Engineer: The target is a DUF3144 domain-containing protein from Hyphomicrobiales: MNGTENGTARTDKSSETEKFVRLADRFIRVANSANSKLLATDIHMAFLYGAARYNAFVAKNVMDVDDHEAFVTEMAAAYTEMLRNHLADPSV

The starting binder is a nanobody, numbered sequentially like the target: QVKLEESGGGLVQAGGSLRLSCAASERRFRNYDAAWFRQAPGAEREFVAVIRNFLGSTYYADSVKGRFTISRDNAKVTVYLQMNNLKREDTAVYFCAVRFGYTLTTDESKYRYWGQGTQVTVSS

Here is the predicted structure of the unmutated complex.
């Protein structure tokens, strides 16, 4: 957050964050439901497979990126940061 | 073909305001991070502000915090820089640039597509 703290100008961004979290929560609920029949270690690999496939679709068809290796680097960095943050979160 | 086109520059009195626009010619750019850089005569180009695609978060150079606001309109595929309380040191050519990425960067070498620039001149 920069130091301007113009909160009213940032209301839509707070709403966008909540929408993002709600979507992520829906994915997690699917995983939790599947865990009644499947191992968590199989499920987390299915997440990784699905994410890789969908992200490749986005790179090729939505963003039309011209350098796939640069995209891979950017996505890996983003995932790494998120994973480390969640591993450090005591409520996980 | 021009991929990014800046507009809204001009001559303005110190203390005044200007709003710069950066119109993208390709819809895919609404999914990229967008930034403004500026270059004063005889100086290196410097970072001004960035709006990230992810969650719309923003980041500003210290010299413009509290005076400049970056925003975007994804329907028009356009990025804006609202510049208030302009100072003579804000005089520069302003460039918009975009990159596909998910980490914050102020490093101009990471921005893949650039506009041609628009001149802002702040007089006393």
């Amino acid at each position: 957050m920069n130091g301007t703290e113009n909160g009213t100008a940032r209301t839509d961004k707070s709403s966008e964050t909540e929408k993002f979290v709600r979507l992520a929560d829906r994915f997690i609920r699917v995983a939790n439901s599947a865990n009644s029949k499947l191992l968590a270690t199989d499920i987390h690999m299915a997440f990784l497979y699905g994410a890789a496939r969908y992200n490749a679709f986005v790179a090729k068809n939505v963003m039309d990126v011209d350098d796939h290796e640069a995209f891979v680097t950017e996505m890996a960095a983003a995932y790494t940061e998120m994973l480390r943050n969640h591993l450090a979160d005591p409520s996980v | 073909q021009v991929k990014l086109e800046e507009s809204g520059g001009g001559l303005v009195q110190a203390g005044g305001s200007l709003r710069l626009s950066c119109a993208a010619s390709e819809r895919r750019f609404r999914n990229y991070d967008a930034a403004w850089f500026r270059q004063a005569p005889g100086a290196e180009r410097e970072f001004v502000a960035v709006i990230r695609n992810f969650l719309g978060s923003t980041y500003y150079a210290d010299s413009v915090k509290g005076r400049f606001t970056i925003s975007r309109d994804n329907a028009k595929v356009t990025v804006y820089l609202q510049m208030n309380n302009l100072k003579r040191e804000d005089t520069a050519v302003y460039f918009c640039a975009v990159r596909f990425g998910y980490t914050l960067t102020t490093d101009e070498s990471k921005y893949r597509y650039w506009g041609q620039g628009t001149q802002v001149t702040v007089s006393s």

Where do they meet?

Analyst: The binder's CDR1 meets target M63 and D64, CDR2 reaches helical K13 and F20, and CDR3 covers loop residues V65 to D67 and a helix from A70 onward. All structures and binding effects here are predictions, not experimental findings. Each design is compared with the parent, the best so far.

Engineer: Binder R28 lies against target M63 and D64 and hydrogen-bonds to the D64 backbone. Does R28F make the binder less sticky?

Analyst: Yes, it is predicted to be far less sticky, with no reliable pose. A phenyl ring cannot donate that hydrogen bond, which may be why.

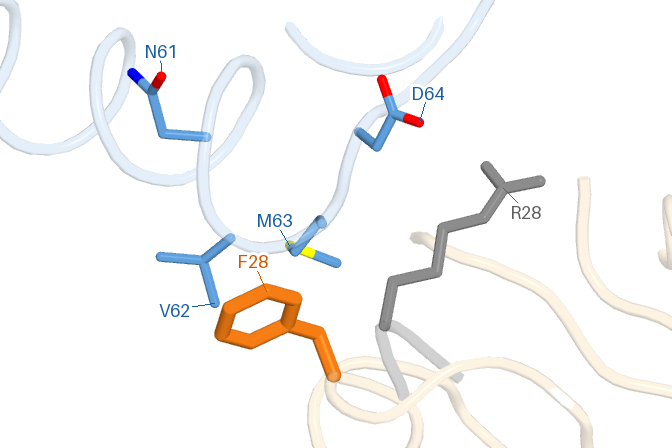
R28F laid onto the parent's pose near target N61 to D64, with the old side chain gray, the new one orange and target residues blue. Each close-up shows one of several predicted models, with close polar atoms joined by dashes; the text goes by what most predictions agree on, which may be fewer bonds.

Engineer: In CDR3, Y113 hydrogen-bonds to target D66. Can Y113H out-bind the parent?

Analyst: No, it is predicted to fall short. Its placement is uncertain, so the contacts offer no explanation.

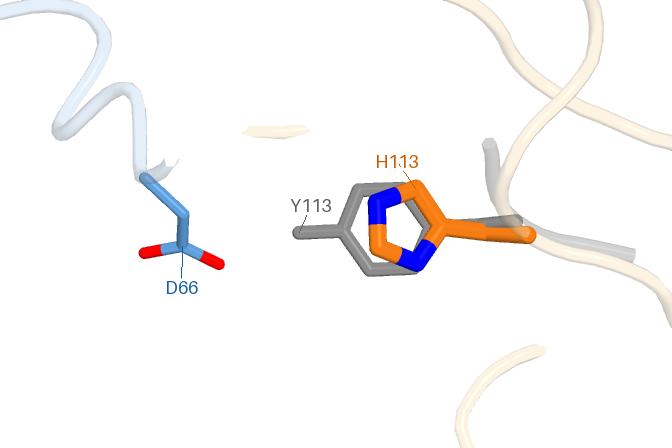
Y113H beside target D66.

Engineer: L55 in CDR2 rests on target F20. How does L55Q look for binding?

Analyst: Poor: modelled binding deteriorates sharply, and no dependable pose emerges. A polar amide probably suits that aromatic ring less than leucine does.

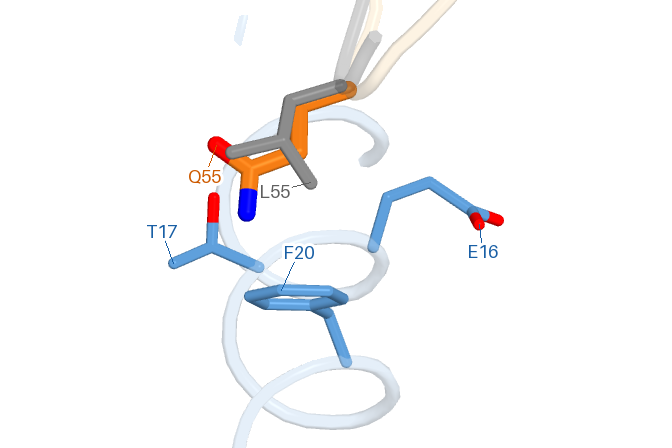
L55Q laid onto the parent's pose, with target E16, T17 and F20.

Engineer: Y32 in CDR1 presses on target M63 and hydrogen-bonds to its backbone. Is Y32R expected to increase affinity?

Analyst: No, a large decrease is expected, with the pose unresolved. Flexible, charged arginine may be a poor substitute for a ring against methionine.

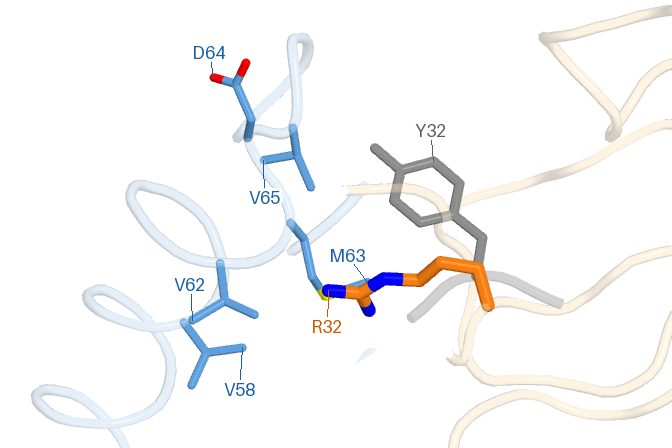
Y32R laid onto the parent's pose, with target V58 and V62 to V65.

Engineer: Is binding gained or reduced with R28P, at the arginine holding target M63 and D64?

Analyst: Greatly reduced, the prediction says, with no trustworthy pose. Proline lacks arginine's reach and donor groups, and may also bend CDR1.

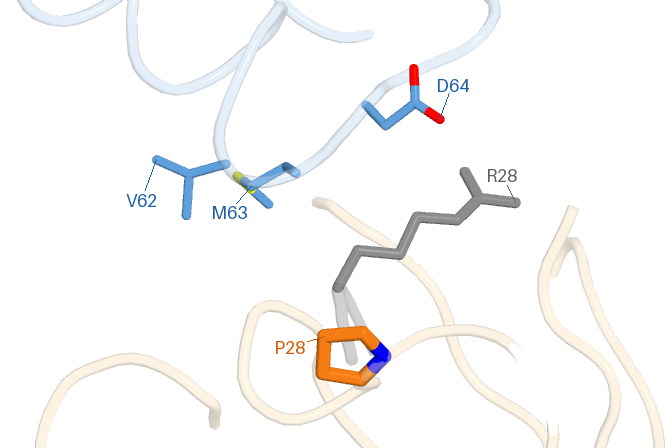
R28P laid onto the parent's pose, with target V62, M63 and D64.

Engineer: The backbone of G56 in CDR2 hydrogen-bonds to target K13. Can G56Y be regarded as beneficial?

Analyst: No, it is predicted to be highly detrimental. With no settled pose the cause is unclear, though a rigid ring may fit badly here.

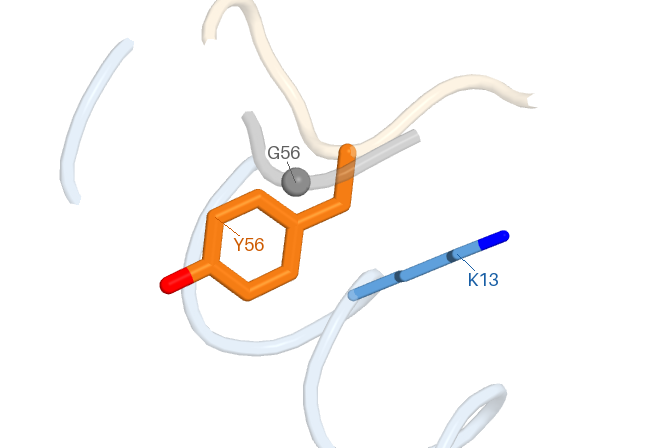
G56Y beside target K13.

Engineer: R28G removes the side chain contacting target M63 and D64. Does the binder become less sticky?

Analyst: Yes, much less in the model, and it cannot be placed reliably. That suggests the arginine itself contributes, since simply freeing space does not help.

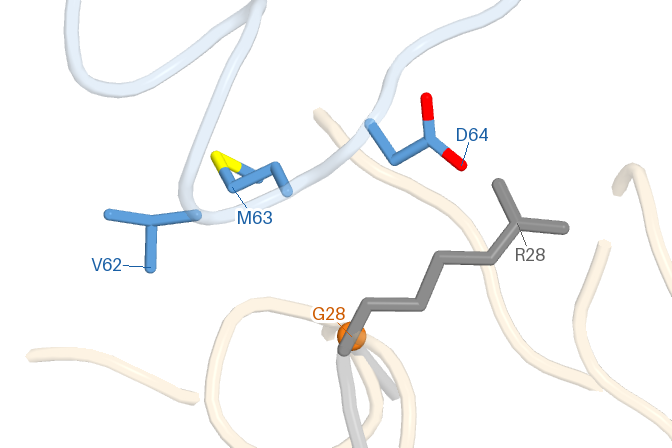
R28G laid onto the parent's pose, with target V62, M63 and D64.

Engineer: Can G56R, at the glycine bonded to target K13, out-bind the parent?

Analyst: Yes, it is predicted to. R56 forms a salt bridge with target E16 in place of the K13 bond. A long, flexible cation can reach that acid, likely offering what tyrosine cannot. G56R is carried forward.

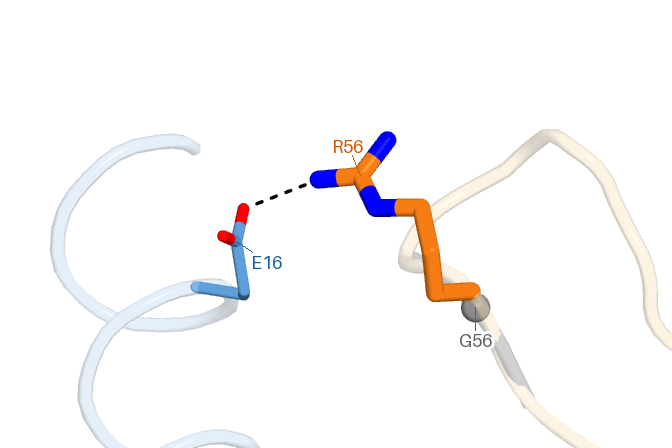
G56R beside target E16.

Engineer: G101 in CDR3 only grazes target E74. How does G101N look?

Analyst: Poor, with far weaker predicted binding and no clear pose. So light a contact hardly explains that; the loop may need glycine's small size or backbone freedom.

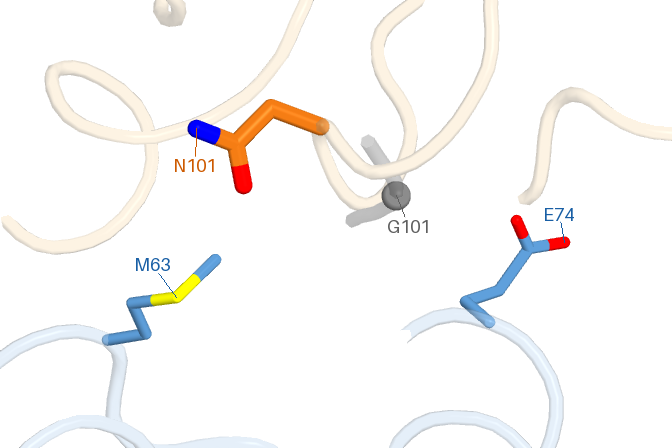
G101N with target M63 and E74.

Engineer: In this parent, binder Y102 leans on target M75. Is Y102I expected to increase affinity?

Analyst: Yes, an increase is expected. I102 nestles against target F71, E74 and M75. Binder F100 also gains contact with E74, and binder T103 hydrogen-bonds to it through both backbone and side chain, although the T103 contact with target A77 and binder R112's bridge to target D67 go. The compact hydrophobe probably seats CDR3 better on the helix. The parent is now G56R+Y102I.

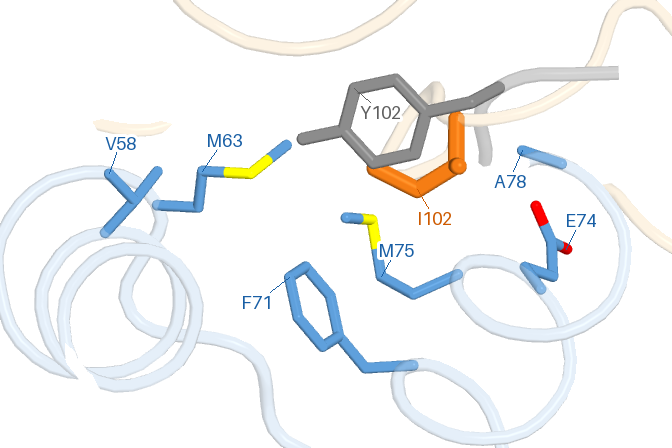
Y102I with target V58, M63, F71, E74, M75 and A78.

Engineer: Binder R99 forms a salt bridge with target E74. Is binding gained or reduced with R99G?

Analyst: Predicted binding is heavily reduced. G99 makes no lasting contact, and binder T103 loses both hydrogen bonds to E74. Binder F100 picks up target M63 and R112 regains target D67, but that does not compensate. R99 seems to anchor this stretch of CDR3.

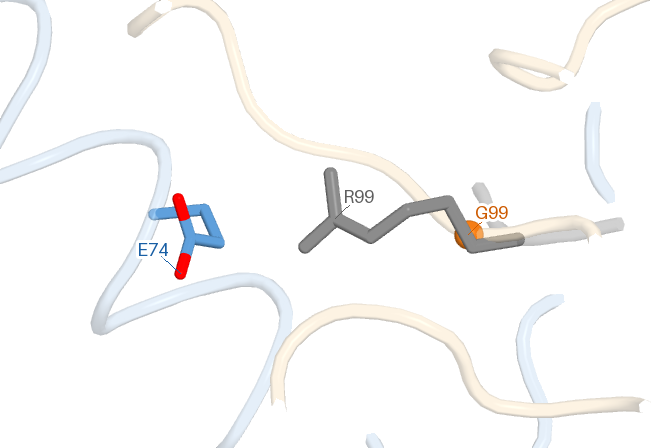
R99G beside target E74.

Engineer: Besides its M63 and D64 contacts, binder R28 now has a salt bridge to target D66. Can R28T be regarded as beneficial?

Analyst: No, it is computed to be very detrimental, leaving the pose uncertain. Like the other replacements here, threonine lacks the long, positive side chain this acidic loop appears to favor.

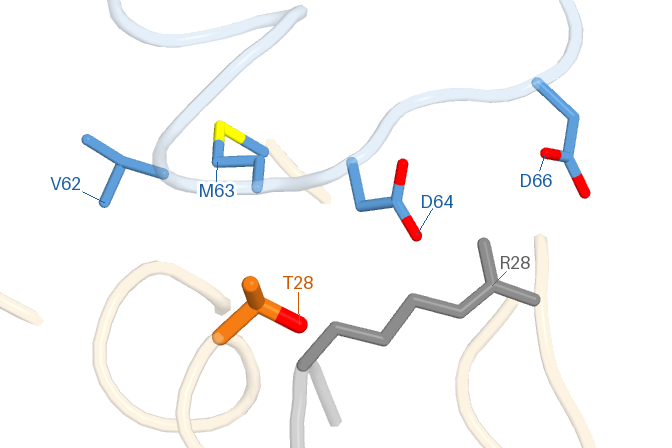
R28T with target V62, M63, D64 and D66.

Engineer: Y113I replaces the tyrosine hydrogen-bonded to target D66. Does the binder become less sticky?

Analyst: No, it is predicted to be about equally sticky. I113 has no persistent contact, and binder R112 loses its D66 bridge too. Those bonds look dispensable in this parent, so histidine's earlier cost may have another cause. The parent stays.

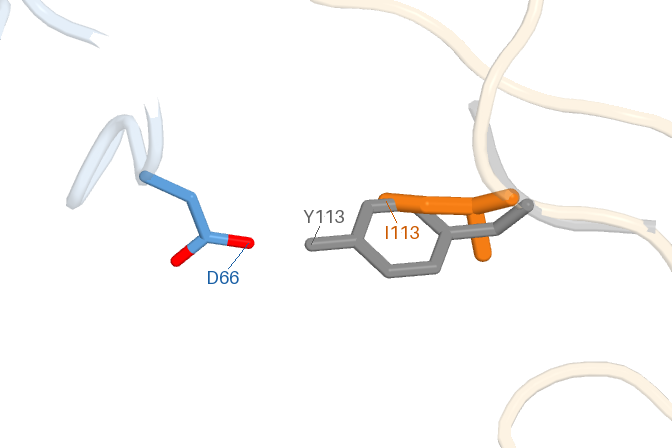
Y113I beside target D66.

Engineer: Can R112Y, at the arginine paired with target D66, out-bind the parent?

Analyst: No, the prediction is roughly a tie, so the parent stays. Y112 merely brushes target A70. Again this salt bridge seems to add little, perhaps because binder R28 also pairs with D66.

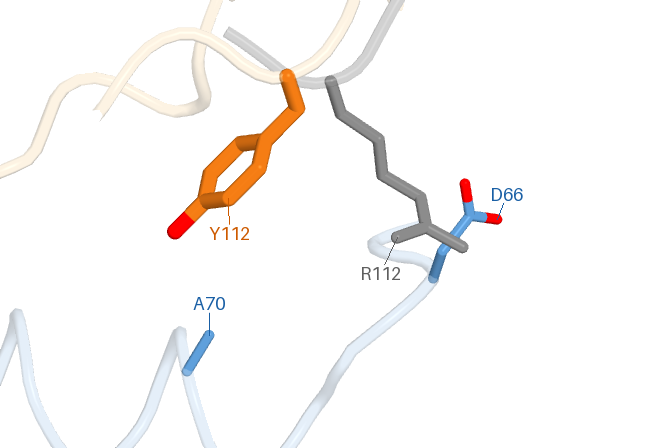
R112Y with target D66 and A70.

Engineer: N31 in CDR1 hydrogen-bonds to the backbone of target V62. How does N31G look?

Analyst: Poor: computed binding deteriorates greatly. The binder adopts a different pose, with G31 just skimming target M63. The asparagine may help hold CDR1 in register.

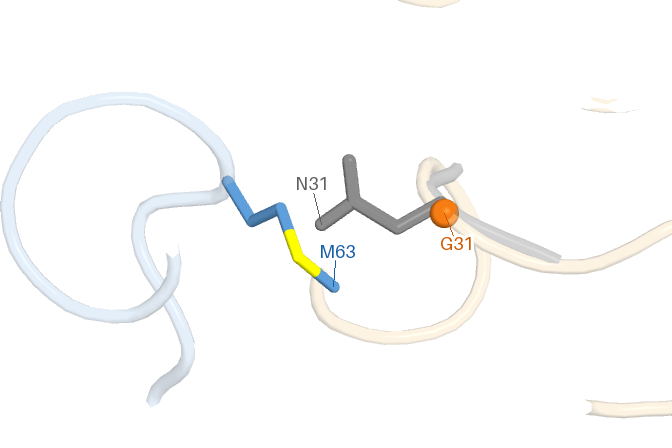
N31G near target M63, with the parent laid onto the new pose.

Engineer: Binder F100 sits against target V65, A70, F71 and E74. Is F100Q expected to increase affinity?

Analyst: No, a steep decrease is expected. Q100 keeps V65 and touches and hydrogen-bonds to D66, but leaves the other three. Binder I102 gains a backbone bond to E74, and R112 rests on D66. These additions apparently cannot replace a ring in a largely hydrophobic patch.

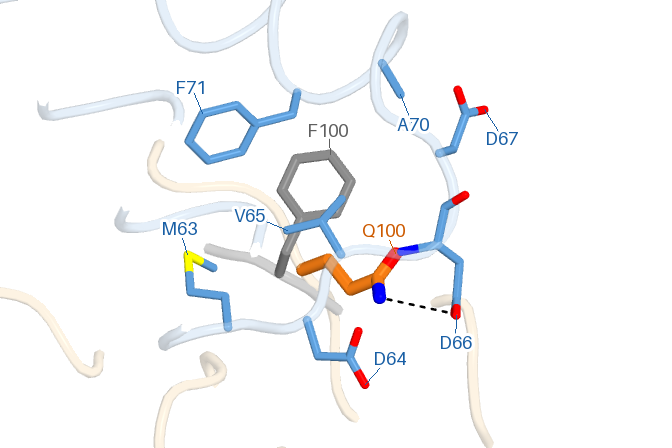
F100Q with target M63 to D67, A70 and F71.

Engineer: Is binding gained or reduced with F100Y, at that same ring on V65, A70, F71 and E74?

Analyst: Sharply reduced in the model. Y100 retains only A70 and F71, while binder R28 stops resting on target D64 and L55 loses a contact with target E16. Even one hydroxyl may be too bulky or polar here, unsettling the other loops.

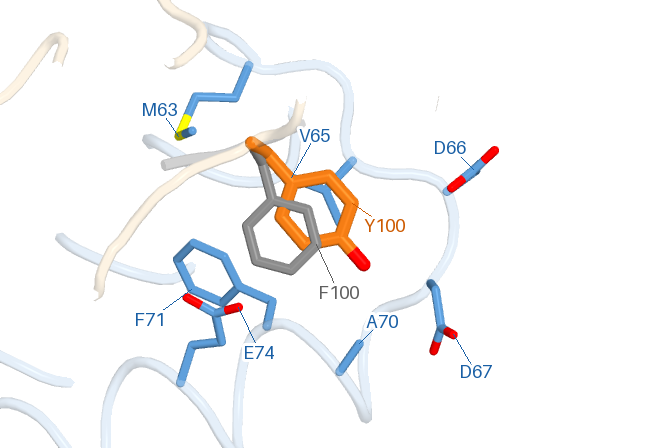
F100Y with target M63, V65 to D67, A70, F71 and E74.

Engineer: Binder T103 hydrogen-bonds to target E74 through its backbone and side chain. Can T103L be regarded as beneficial?

Analyst: Yes, it is predicted to be beneficial. L103 keeps the backbone bond and lies against target E74 and A78, while binder R112 gains close contact with D66. Covering more helix surface probably outweighs the lost hydroxyl bond. The parent becomes G56R+Y102I+T103L.

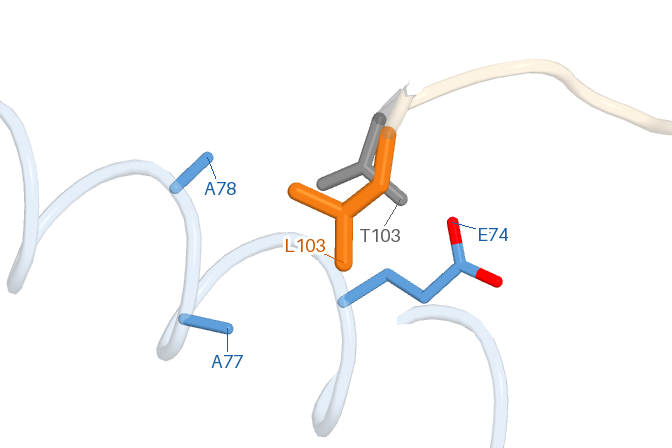
T103L with target E74, A77 and A78.

Engineer: Y32L replaces the tyrosine that contacts target M63 and bonds to its backbone. Does the binder become less sticky?

Analyst: Yes, it is predicted to be less sticky. L32 still touches M63, but without the hydrogen bond. Binder N31 gains contact with target V62, while R28 loses its M63 contact, D64 bond and D66 bridge. Tyrosine likely both grips the target loop and supports R28.

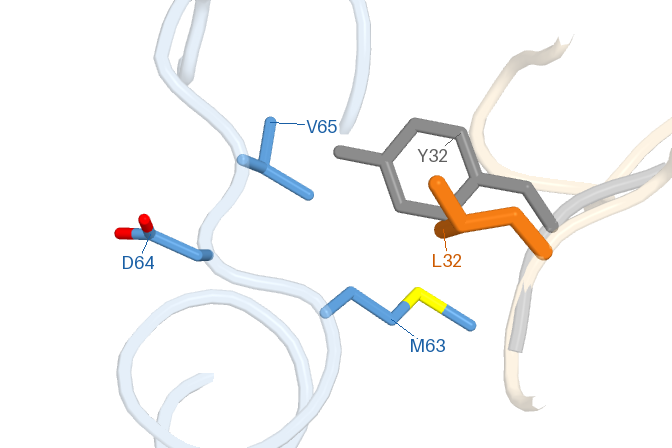
Y32L with target M63, D64 and V65.

Engineer: Which design is best overall?

Analyst: G56R+Y102I+T103L, predicted to bind far better than the start, with moderate confidence in its interface. Its sequence is: QVKLEESGGGLVQAGGSLRLSCAASERRFRNYDAAWFRQAPGAEREFVAVIRNFLRSTYYADSVKGRFTISRDNAKVTVYLQMNNLKREDTAVYFCAVRFGILLTTDESKYRYWGQGTQVTVSS

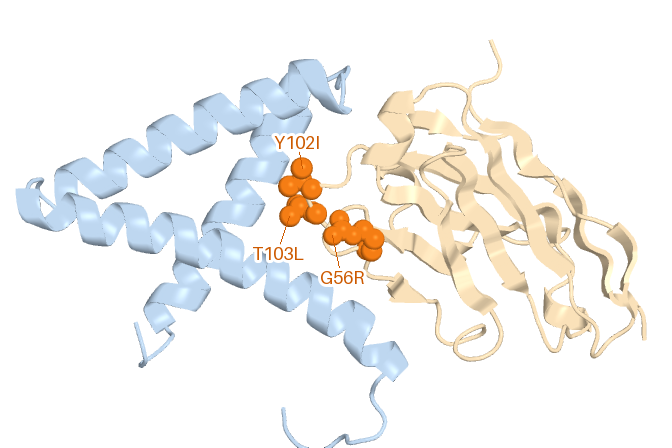
The final complex, with the target pale blue, the binder pale orange and the changed side chains as orange spheres.

Engineer: What does this target want from a binder?

Analyst: The predictions favor positive side chains reaching its acids: R28 at the D64 and D66 loop, R56 at E16 and R99 at E74. They favor hydrophobes on its helices: L55 beside F54 on target F20, F100 on A70 and F71, I102 on F71 and M75, and L103 toward A78. Binder N31 and Y32 are best kept for hydrogen bonds to the target's V62 and M63 backbone, and position 101 left as glycine. Positions 112 and 113 look more tolerant, apart from histidine at 113. The predictions argue against replacing R28 or R99, glutamine at 55 or 100, and tyrosine at 56 or 100.